# Designing a minibinder for a STAS/SEC14 domain-containing protein

The target is a STAS/SEC14 domain-containing protein from Verrucomicrobiales.

Target sequence: MGLEDLRATAAAVAEDPGWSPDLHGLVDFSKAKLDLTANDVLRLALLMRRDGYRTNGWLAFAVGDTAAYGLVRMLSHWSRTTDRSRIFSGREEAERWLNGHVGHVPPGFGSGFNAVYETPIRNAG

Starting binder sequence: SLNLIKPILVFDTDKDTGIPYVDLLYYRADDGSLAIKKRFNLDRDPKSGKVTPVLVETIDYPKKN

Computed backbone of the complex, before any changes:
């Protein structure tokens, strides 16, 4: 799973009719091998900061190992999302964290969590 | 209220083919059930290195009463 895989996926998601910068996000890398250099991570972080890709909501990431954790931590730092993102060892924990921050998301519900909120909870956390 | 379904992104690699893919999991807003799963193969052009997501599977999960 390299830079072009992630960039192409981000572009496809941004074209989704239901996408909004105010929605929260969950990305599960826990089963993926991330073959990213530091320069690749920087390029992804800059993409995340552009109009059309930037998100204002909470971001949860699930990772399967220490290497993926380090890459995603670097991504959060360079994309300037550390104040609204968190990294977990599994998708269930990531979903639970997102539910707790938005307050209006039905329990145990990931995609509805992303789709239902029109106004992010600014005081969560 | 909007009953929009927004995907969770799950990245993996097919064990048999070695092809990387992403699953988009769309959940119903009203009851939290899985509604749609779409799988995109991350098809890489070996000459250019460009990746094109290719939809290879859509599974619809009917809502149960």
């Amino acid at each position: 799973m390299g830079l072009e895989d992630l960039r192409a996926t981000a572009a496809a998601v941004a074209e989704d009719p239901g996408w909004s910068p105010d929605l929260h996000g969950l990305v599960d890398f826990s089963k993926a091998k991330l073959d990213l250099t530091a320069n690749d991570v920087l390029r992804l972080a800059l993409l995340m900061r552009r109009d059309g890709y930037r998100t204002n909501g909470w971001l949860a990431f699930a990772v399967g190992d220490t290497a993926a954790y380090g890459l995603v931590r670097m991504l959060s730092h360079w994309s300037r999302t550390t104040d609204r993102s968190r990294i977990f060892s599994g998708r269930e924990e990531a979903e639970r964290w997102l539910n707790g921050h938005v307050g209006h998301v039905p329990p145990g519900f990931g995609s509805g969590f992303n789709a239902v909120y029109e106004t992010p909870i600014r005081n969560a956390g | 209220s909007l009953n929009l379904i927004k995907p969770i992104l799950v990245f993996d690699t097919d064990k048999d083919t070695g092809i990387p893919y992403v699953d988009l999991l769309y959940y119903r807003a009203d009851d939290g059930s899985l509604a749609i799963k779409k799988r995109f193969n991350l098809d890489r052009d070996p000459k250019s290195g460009k990746v094109t997501p290719v939809l290879v599977e859509t599974i619809d999960y009917p809502k149960k009463n």

All structures and binding effects described here are predicted by computation, not measured in a laboratory.

## F11->W

What happens when F11, on the binder's first strand, grows into tryptophan? F11->W is predicted to be damaging. Phenylalanine nestles among target M1, L6, T9, V27 and F29, and its backbone hydrogen bonds to D28. Tryptophan keeps these neighbours and adds a hydrogen bond to T9, but the binder moves and the backbone bond disappears. The larger ring probably fits only by disturbing the strand, and the starting sequence remains the working design.

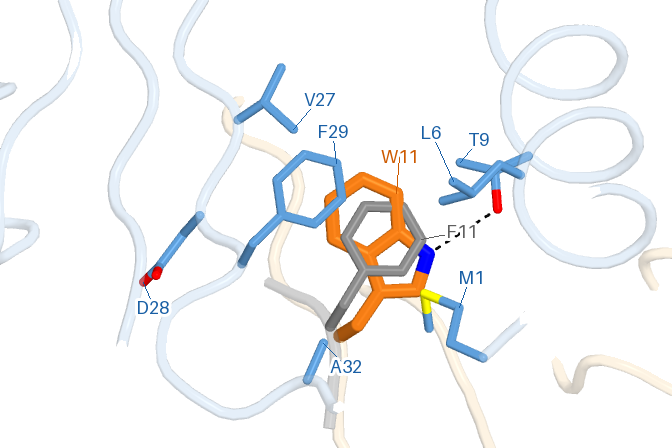
F11->W beside target M1, L6, T9, V27, D28 and F29, with the old side chain gray, the new one orange and target residues blue. Here and below, any dashes link polar atoms that lie close in one sampled model; the description keeps to bonds found in a majority of the models.

## F40->Y

Does a hydroxyl matter on the binder's third strand? F40->Y is predicted to be tolerated. The binder settles a little differently, but neither ring makes lasting contact with the target, so the hydroxyl seems to have no partner there. F40 stays.

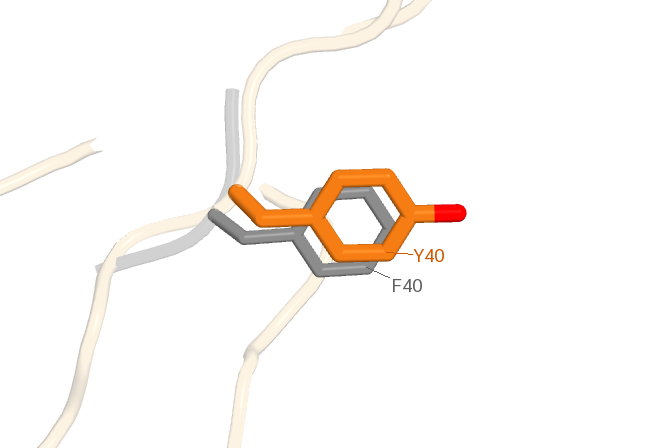
F40->Y, with no target residue near enough to draw.

## D12->M

Can methionine replace the binder's first-strand aspartate? D12->M brings a predicted loss. Both side chains lie against target K31, but methionine offers that lysine no opposite charge, which may be the cost. The binder also repositions, taking its P20 and L42 away from target M1. The substitution is dropped.

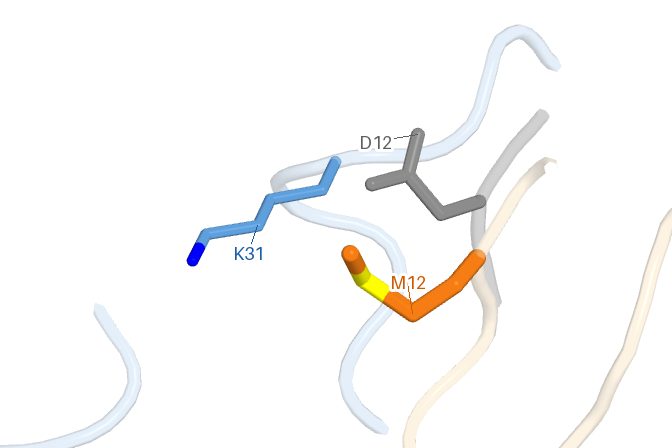
D12->M next to target K31.

## V51->L

How does one extra carbon fare on the binder's fourth strand? V51->L is predicted to be severely damaging. Leucine meets the same target helix residues as valine, E4, D5 and A8, yet the binder is displaced and its L42 leaves target D5. The contacts hardly explain so large a loss, though the spot may suit only a short side chain. Valine is retained.

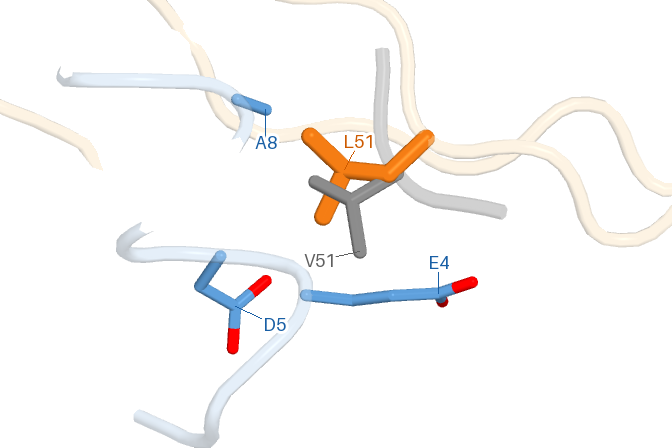
V51->L against target E4, D5 and A8.

## F11->Y

What about tyrosine at binder position 11? For F11->Y, the prediction is a loss. Tyrosine preserves phenylalanine's contacts, including the backbone bond to target D28, although the binder sits differently. Its hydroxyl makes no hydrogen bond to the target, so a plausible cost is an unpaired polar group in a largely greasy pocket. The working design is unchanged.

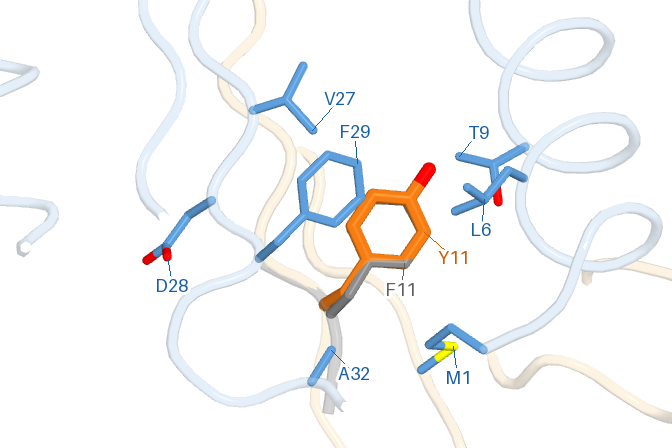
F11->Y among target M1, L6, T9, V27, D28 and F29.

## I5->L

Does side-chain branching matter early in the binder's first strand? I5->L is predicted to be neutral. The binder's placement changes, but neither isomer engages the target consistently, leaving little to choose between them. Isoleucine stays.

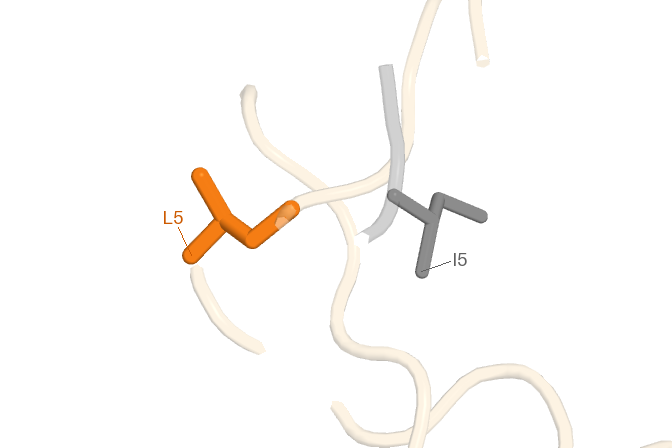
I5->L, with the old binder laid onto the new pose and no target residue close enough to show.

## F11->K

Can binder position 11 take a charge? F11->K produces a large predicted loss. Lysine only grazes target M1, giving up the rest of phenylalanine's pocket and the backbone bond to D28 as the binder rearranges. Burying a charge among nonpolar side chains is expensive, which probably keeps lysine out. The candidate is set aside.

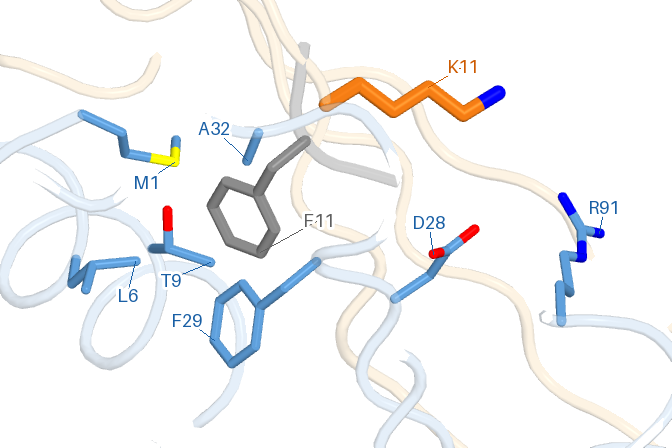
F11->K with target M1, L6, T9, D28, F29, A32 and R91.

## R44->D

What does reversing the charge of R44, on the binder's third strand, do? R44->D is predicted to be damaging. Arginine forms a salt bridge with target D5, whereas aspartate finds no stable partner and the binder moves. A short acid seems a poor match for a helix presenting both E4 and D5, so arginine remains.

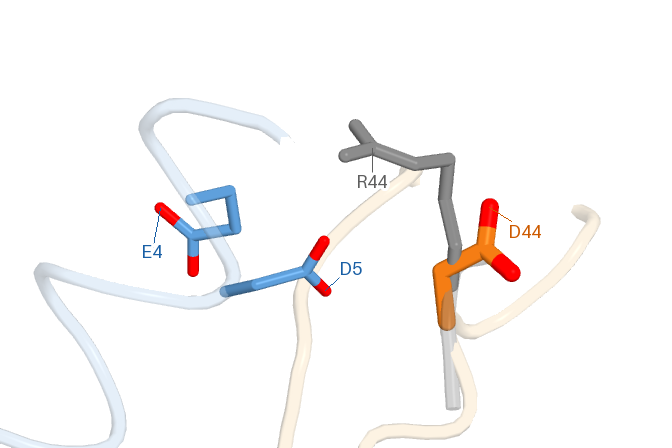
R44->D near target E4 and D5.

## P53->A

How does alanine compare with proline in the binder's fourth strand? P53->A is predicted to be advantageous. Both touch target A8, and binder F40 now reaches target A12 on the same helix. Proline restricts the backbone and lacks an amide hydrogen, so removing it may let the sheet settle more comfortably against that helix. This candidate becomes the working design.

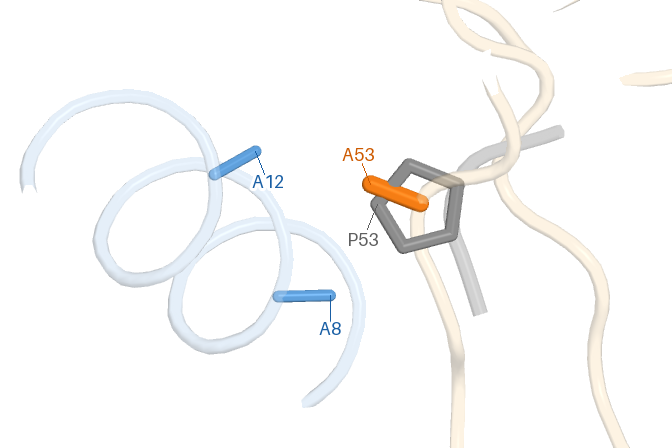
P53->A beside target A8 and A12.

## L25->F

What follows from an aromatic ring at position 25, on the binder's second strand? L25->F gives a predicted gain. Leucine only brushes target R91, and phenylalanine has no persistent contact at all. The new interactions lie elsewhere: binder P7 forms a backbone hydrogen bond with target L26, while binder Y26 meets target G18 and bonds to the backbone of W19. The benefit looks indirect, perhaps arising from the binder's own packing. F25 joins A53 in the working design.

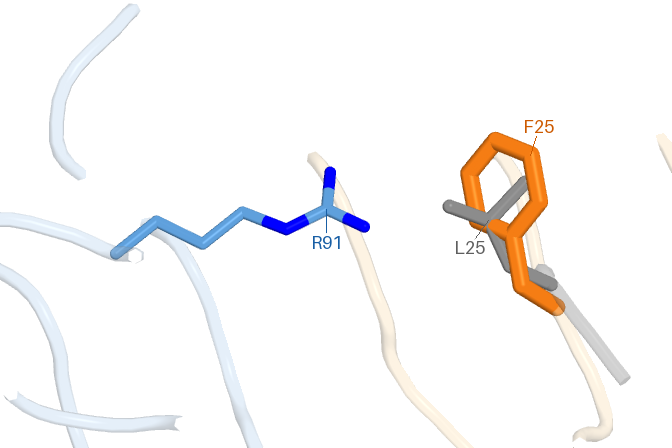
L25->F with target R91.

## Y26->F

Does the neighbouring binder tyrosine need its hydroxyl? Y26->F is predicted to be tolerated. Tyrosine hydrogen bonds to D16 and the W19 backbone in a target loop. Phenylalanine cannot, but it rests against D16, G18 and W19, and that contact apparently suffices. With no clear gain, Y26 stays.

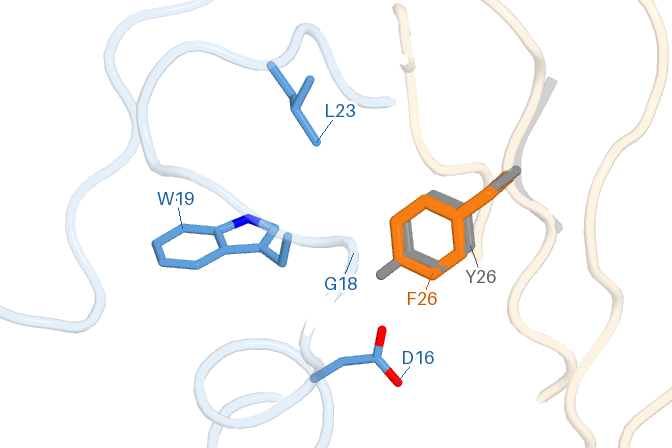
Y26->F along target D16, G18, W19 and L23.

## L24->K

How does lysine do at position 24 of the binder's second strand? L24->K is predicted to be highly damaging. Leucine just skims target D16, while lysine forms a salt bridge with it. However, binder Y26 loses its hold on target G18 and W19, and binder K38 no longer lies against D16. The new charge may crowd an arrangement that already serves this loop, so a salt bridge alone is no guarantee of improvement. Leucine is kept.

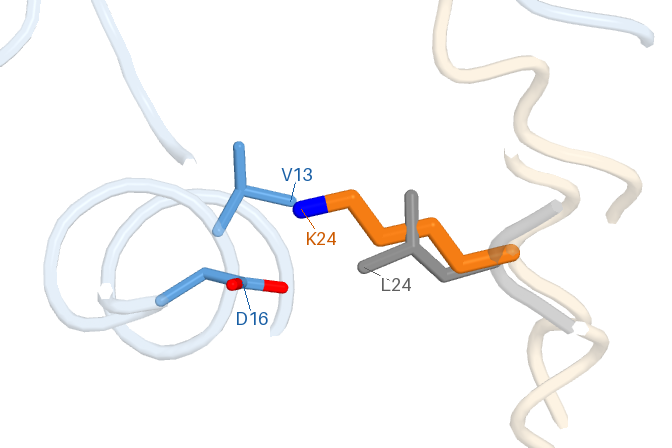
L24->K near target V13 and D16.

## I8->F

Is there room for a ring at position 8 of the binder's first strand? I8->F leads to a predicted loss. Isoleucine leans on target L26, and phenylalanine keeps that contact while also reaching R91. The contacts do not explain the result, though isoleucine's branched shape generally suits a strand well. The substitution is not adopted.

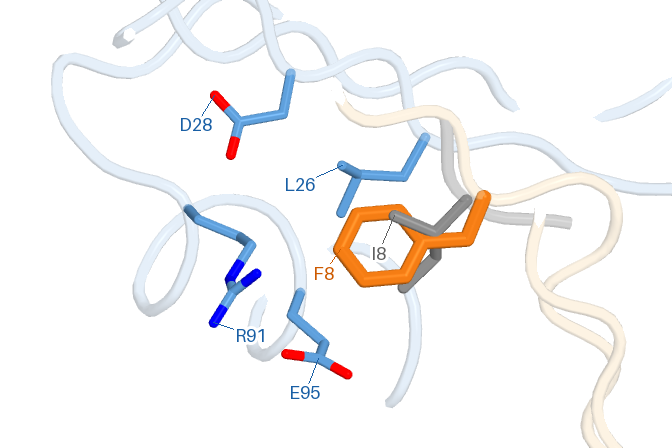
I8->F among target L26, D28, R91 and E95.

## V51->Y

What if binder V51 becomes aromatic? V51->Y causes a large predicted loss. Valine sits against target E4, D5 and A8, with a backbone hydrogen bond to R7. Tyrosine retains only E4, and the salt bridge from binder R44 to target D5 breaks. Taken with the leucine candidate, this suggests there is little spare room against the helix. V51 stays.

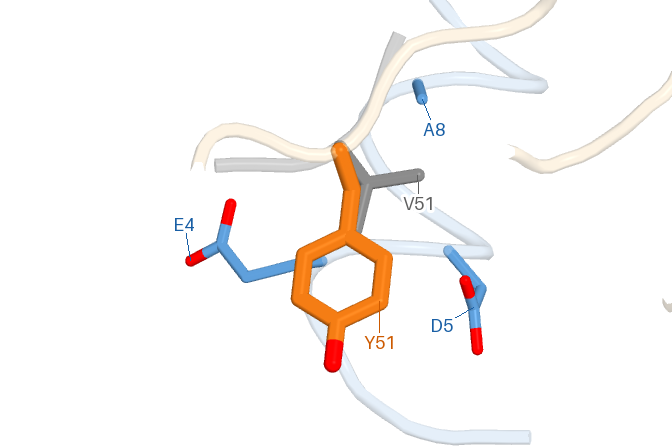
V51->Y beside target E4, D5 and A8.

## K38->E

Can K38, on the binder's third strand, switch sign? K38->E is predicted to be damaging. Lysine makes a salt bridge with target D16, whereas glutamate puts negative charge beside negative charge. Further away, binder K6 loses target L98 and N99, and binder P7 loses its backbone bond to target L26. Repulsion is the likely trigger, and lysine is retained.

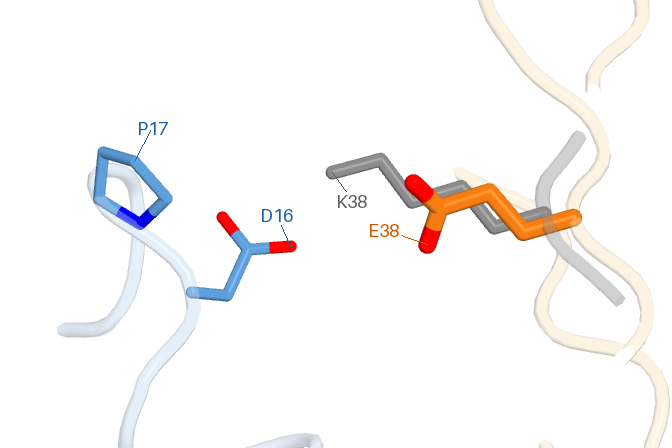
K38->E next to target D16 and P17.

## P7->I

What does isoleucine do in place of the binder's first-strand proline? P7->I yields a predicted gain. Like proline, it touches target L23 and makes a backbone hydrogen bond with L26, but it adds another with H24. Isoleucine has the amide hydrogen that proline lacks, which probably helps extend the pairing between binder and target strands. Binder L24 also reaches target V13, although binder L9 leaves V13 and V27. The working design now carries I7, F25 and A53.

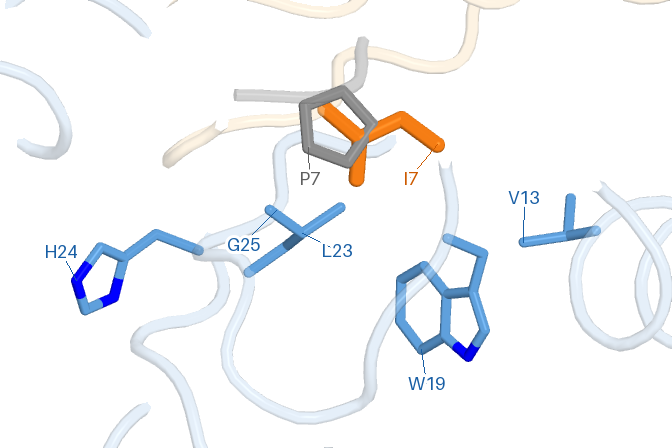
P7->I alongside target V13, W19, L23, H24 and G25.

## F11->V

Can binder position 11 manage with a smaller side chain? F11->V is predicted to be tolerated in the updated working design. Valine gives up target L6, T9 and V27, but keeps M1, F29 and the backbone bond to D28, and picks up A32. Binder L9 regains target V13 and V27, possibly compensating. Across the variants, this site seems to want a nonpolar residue no larger than phenylalanine. F11 remains.

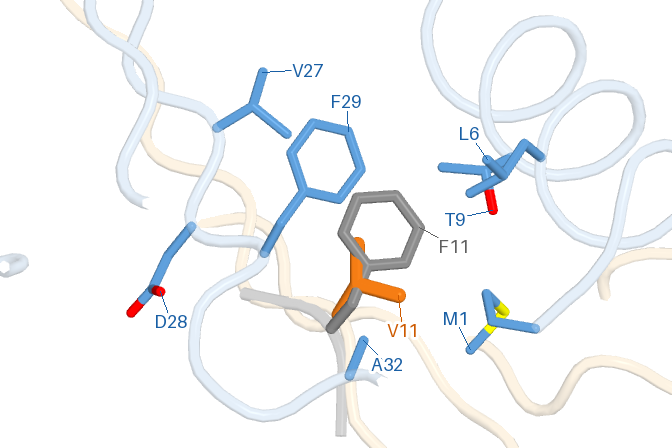
F11->V among target M1, L6, T9, V27, D28, F29 and A32.

## L42->K

How does a positive charge fare at position 42 of the binder's third strand? L42->K makes no clear predicted difference. Leucine contacts target M1 and D5, while lysine trades M1 for a salt bridge with D5 and a hydrogen bond to T9. Binder P20 also loses target M1. The polar gains appear to balance the lost nonpolar contact, and leucine stays.

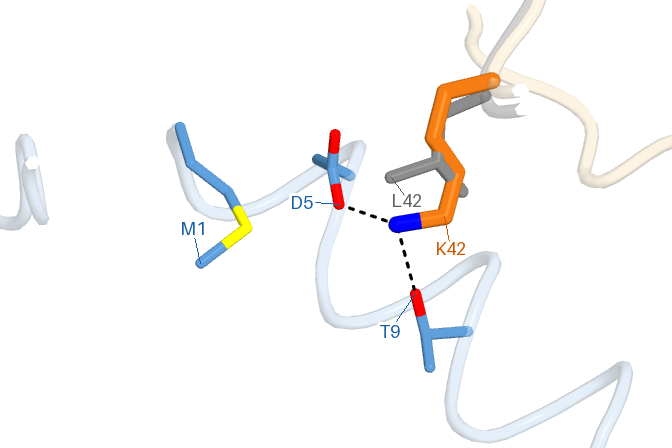
L42->K near target M1, D5 and T9.

## Y26->K

Could lysine stand in for binder Y26? Y26->K is predicted to be tolerated. Tyrosine hydrogen bonds to target D16 and covers G18, W19 and L23. Lysine instead forms a salt bridge with D16 and a hydrogen bond to the P17 backbone. As with phenylalanine, the loop seems to accept a different way of being held. The working design keeps tyrosine.

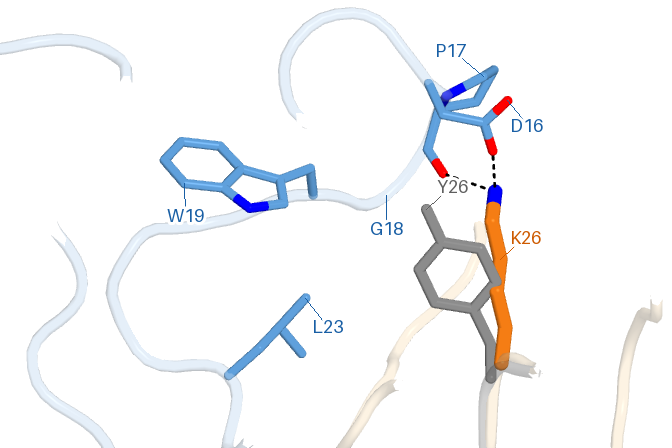
Y26->K along target D16, P17, G18, W19 and L23.

## The resulting design

The best design overall combines P53->A, L25->F and P7->I. It shows a large predicted gain over the start, and its interface is modelled with confidence.

Final binder sequence: SLNLIKIILVFDTDKDTGIPYVDLFYYRADDGSLAIKKRFNLDRDPKSGKVTAVLVETIDYPKKN

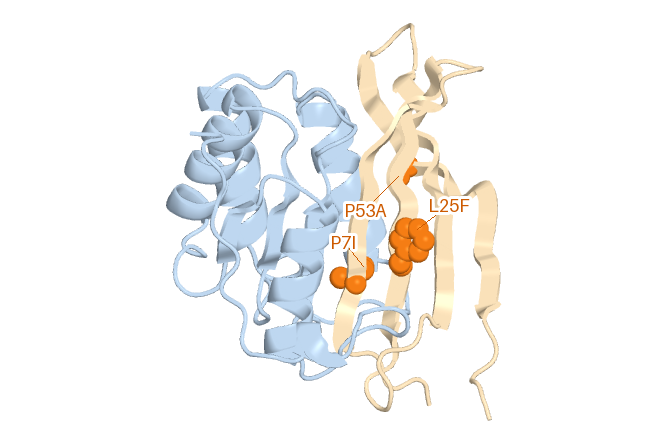
The whole final complex, with the target pale blue, the binder pale orange and the side chains that differ from the start as orange spheres.

## What this target wants from a binder

The predictions favor a binder that pairs its first strand with the target's, using the backbones of binder I5, I7, L9 and F11 to bond with target H24, L26 and D28. Along that strand, they prefer isoleucine to proline at position 7 and to phenylalanine at position 8. Position 11 does best with a nonpolar side chain such as phenylalanine or valine, while tryptophan, tyrosine and especially lysine are disfavored.

Against the target helix bearing E4, D5 and A8, the predictions favor compact valine at binder position 51, with leucine and tyrosine both best avoided. Alanine is preferred to proline at position 53. Behind the interface, phenylalanine at position 25 is predicted to help without a lasting target contact.

The favored charges complement the target's: binder R44 for target D5, binder K38 for target D16, and binder D12 beside target K31. Acids at 38 or 44 are predicted losses, but added positive charge is no general remedy. Lysine is tolerated at binder positions 26 and 42, yet at position 24 the predictions strongly favor keeping leucine, which ends up against target V13.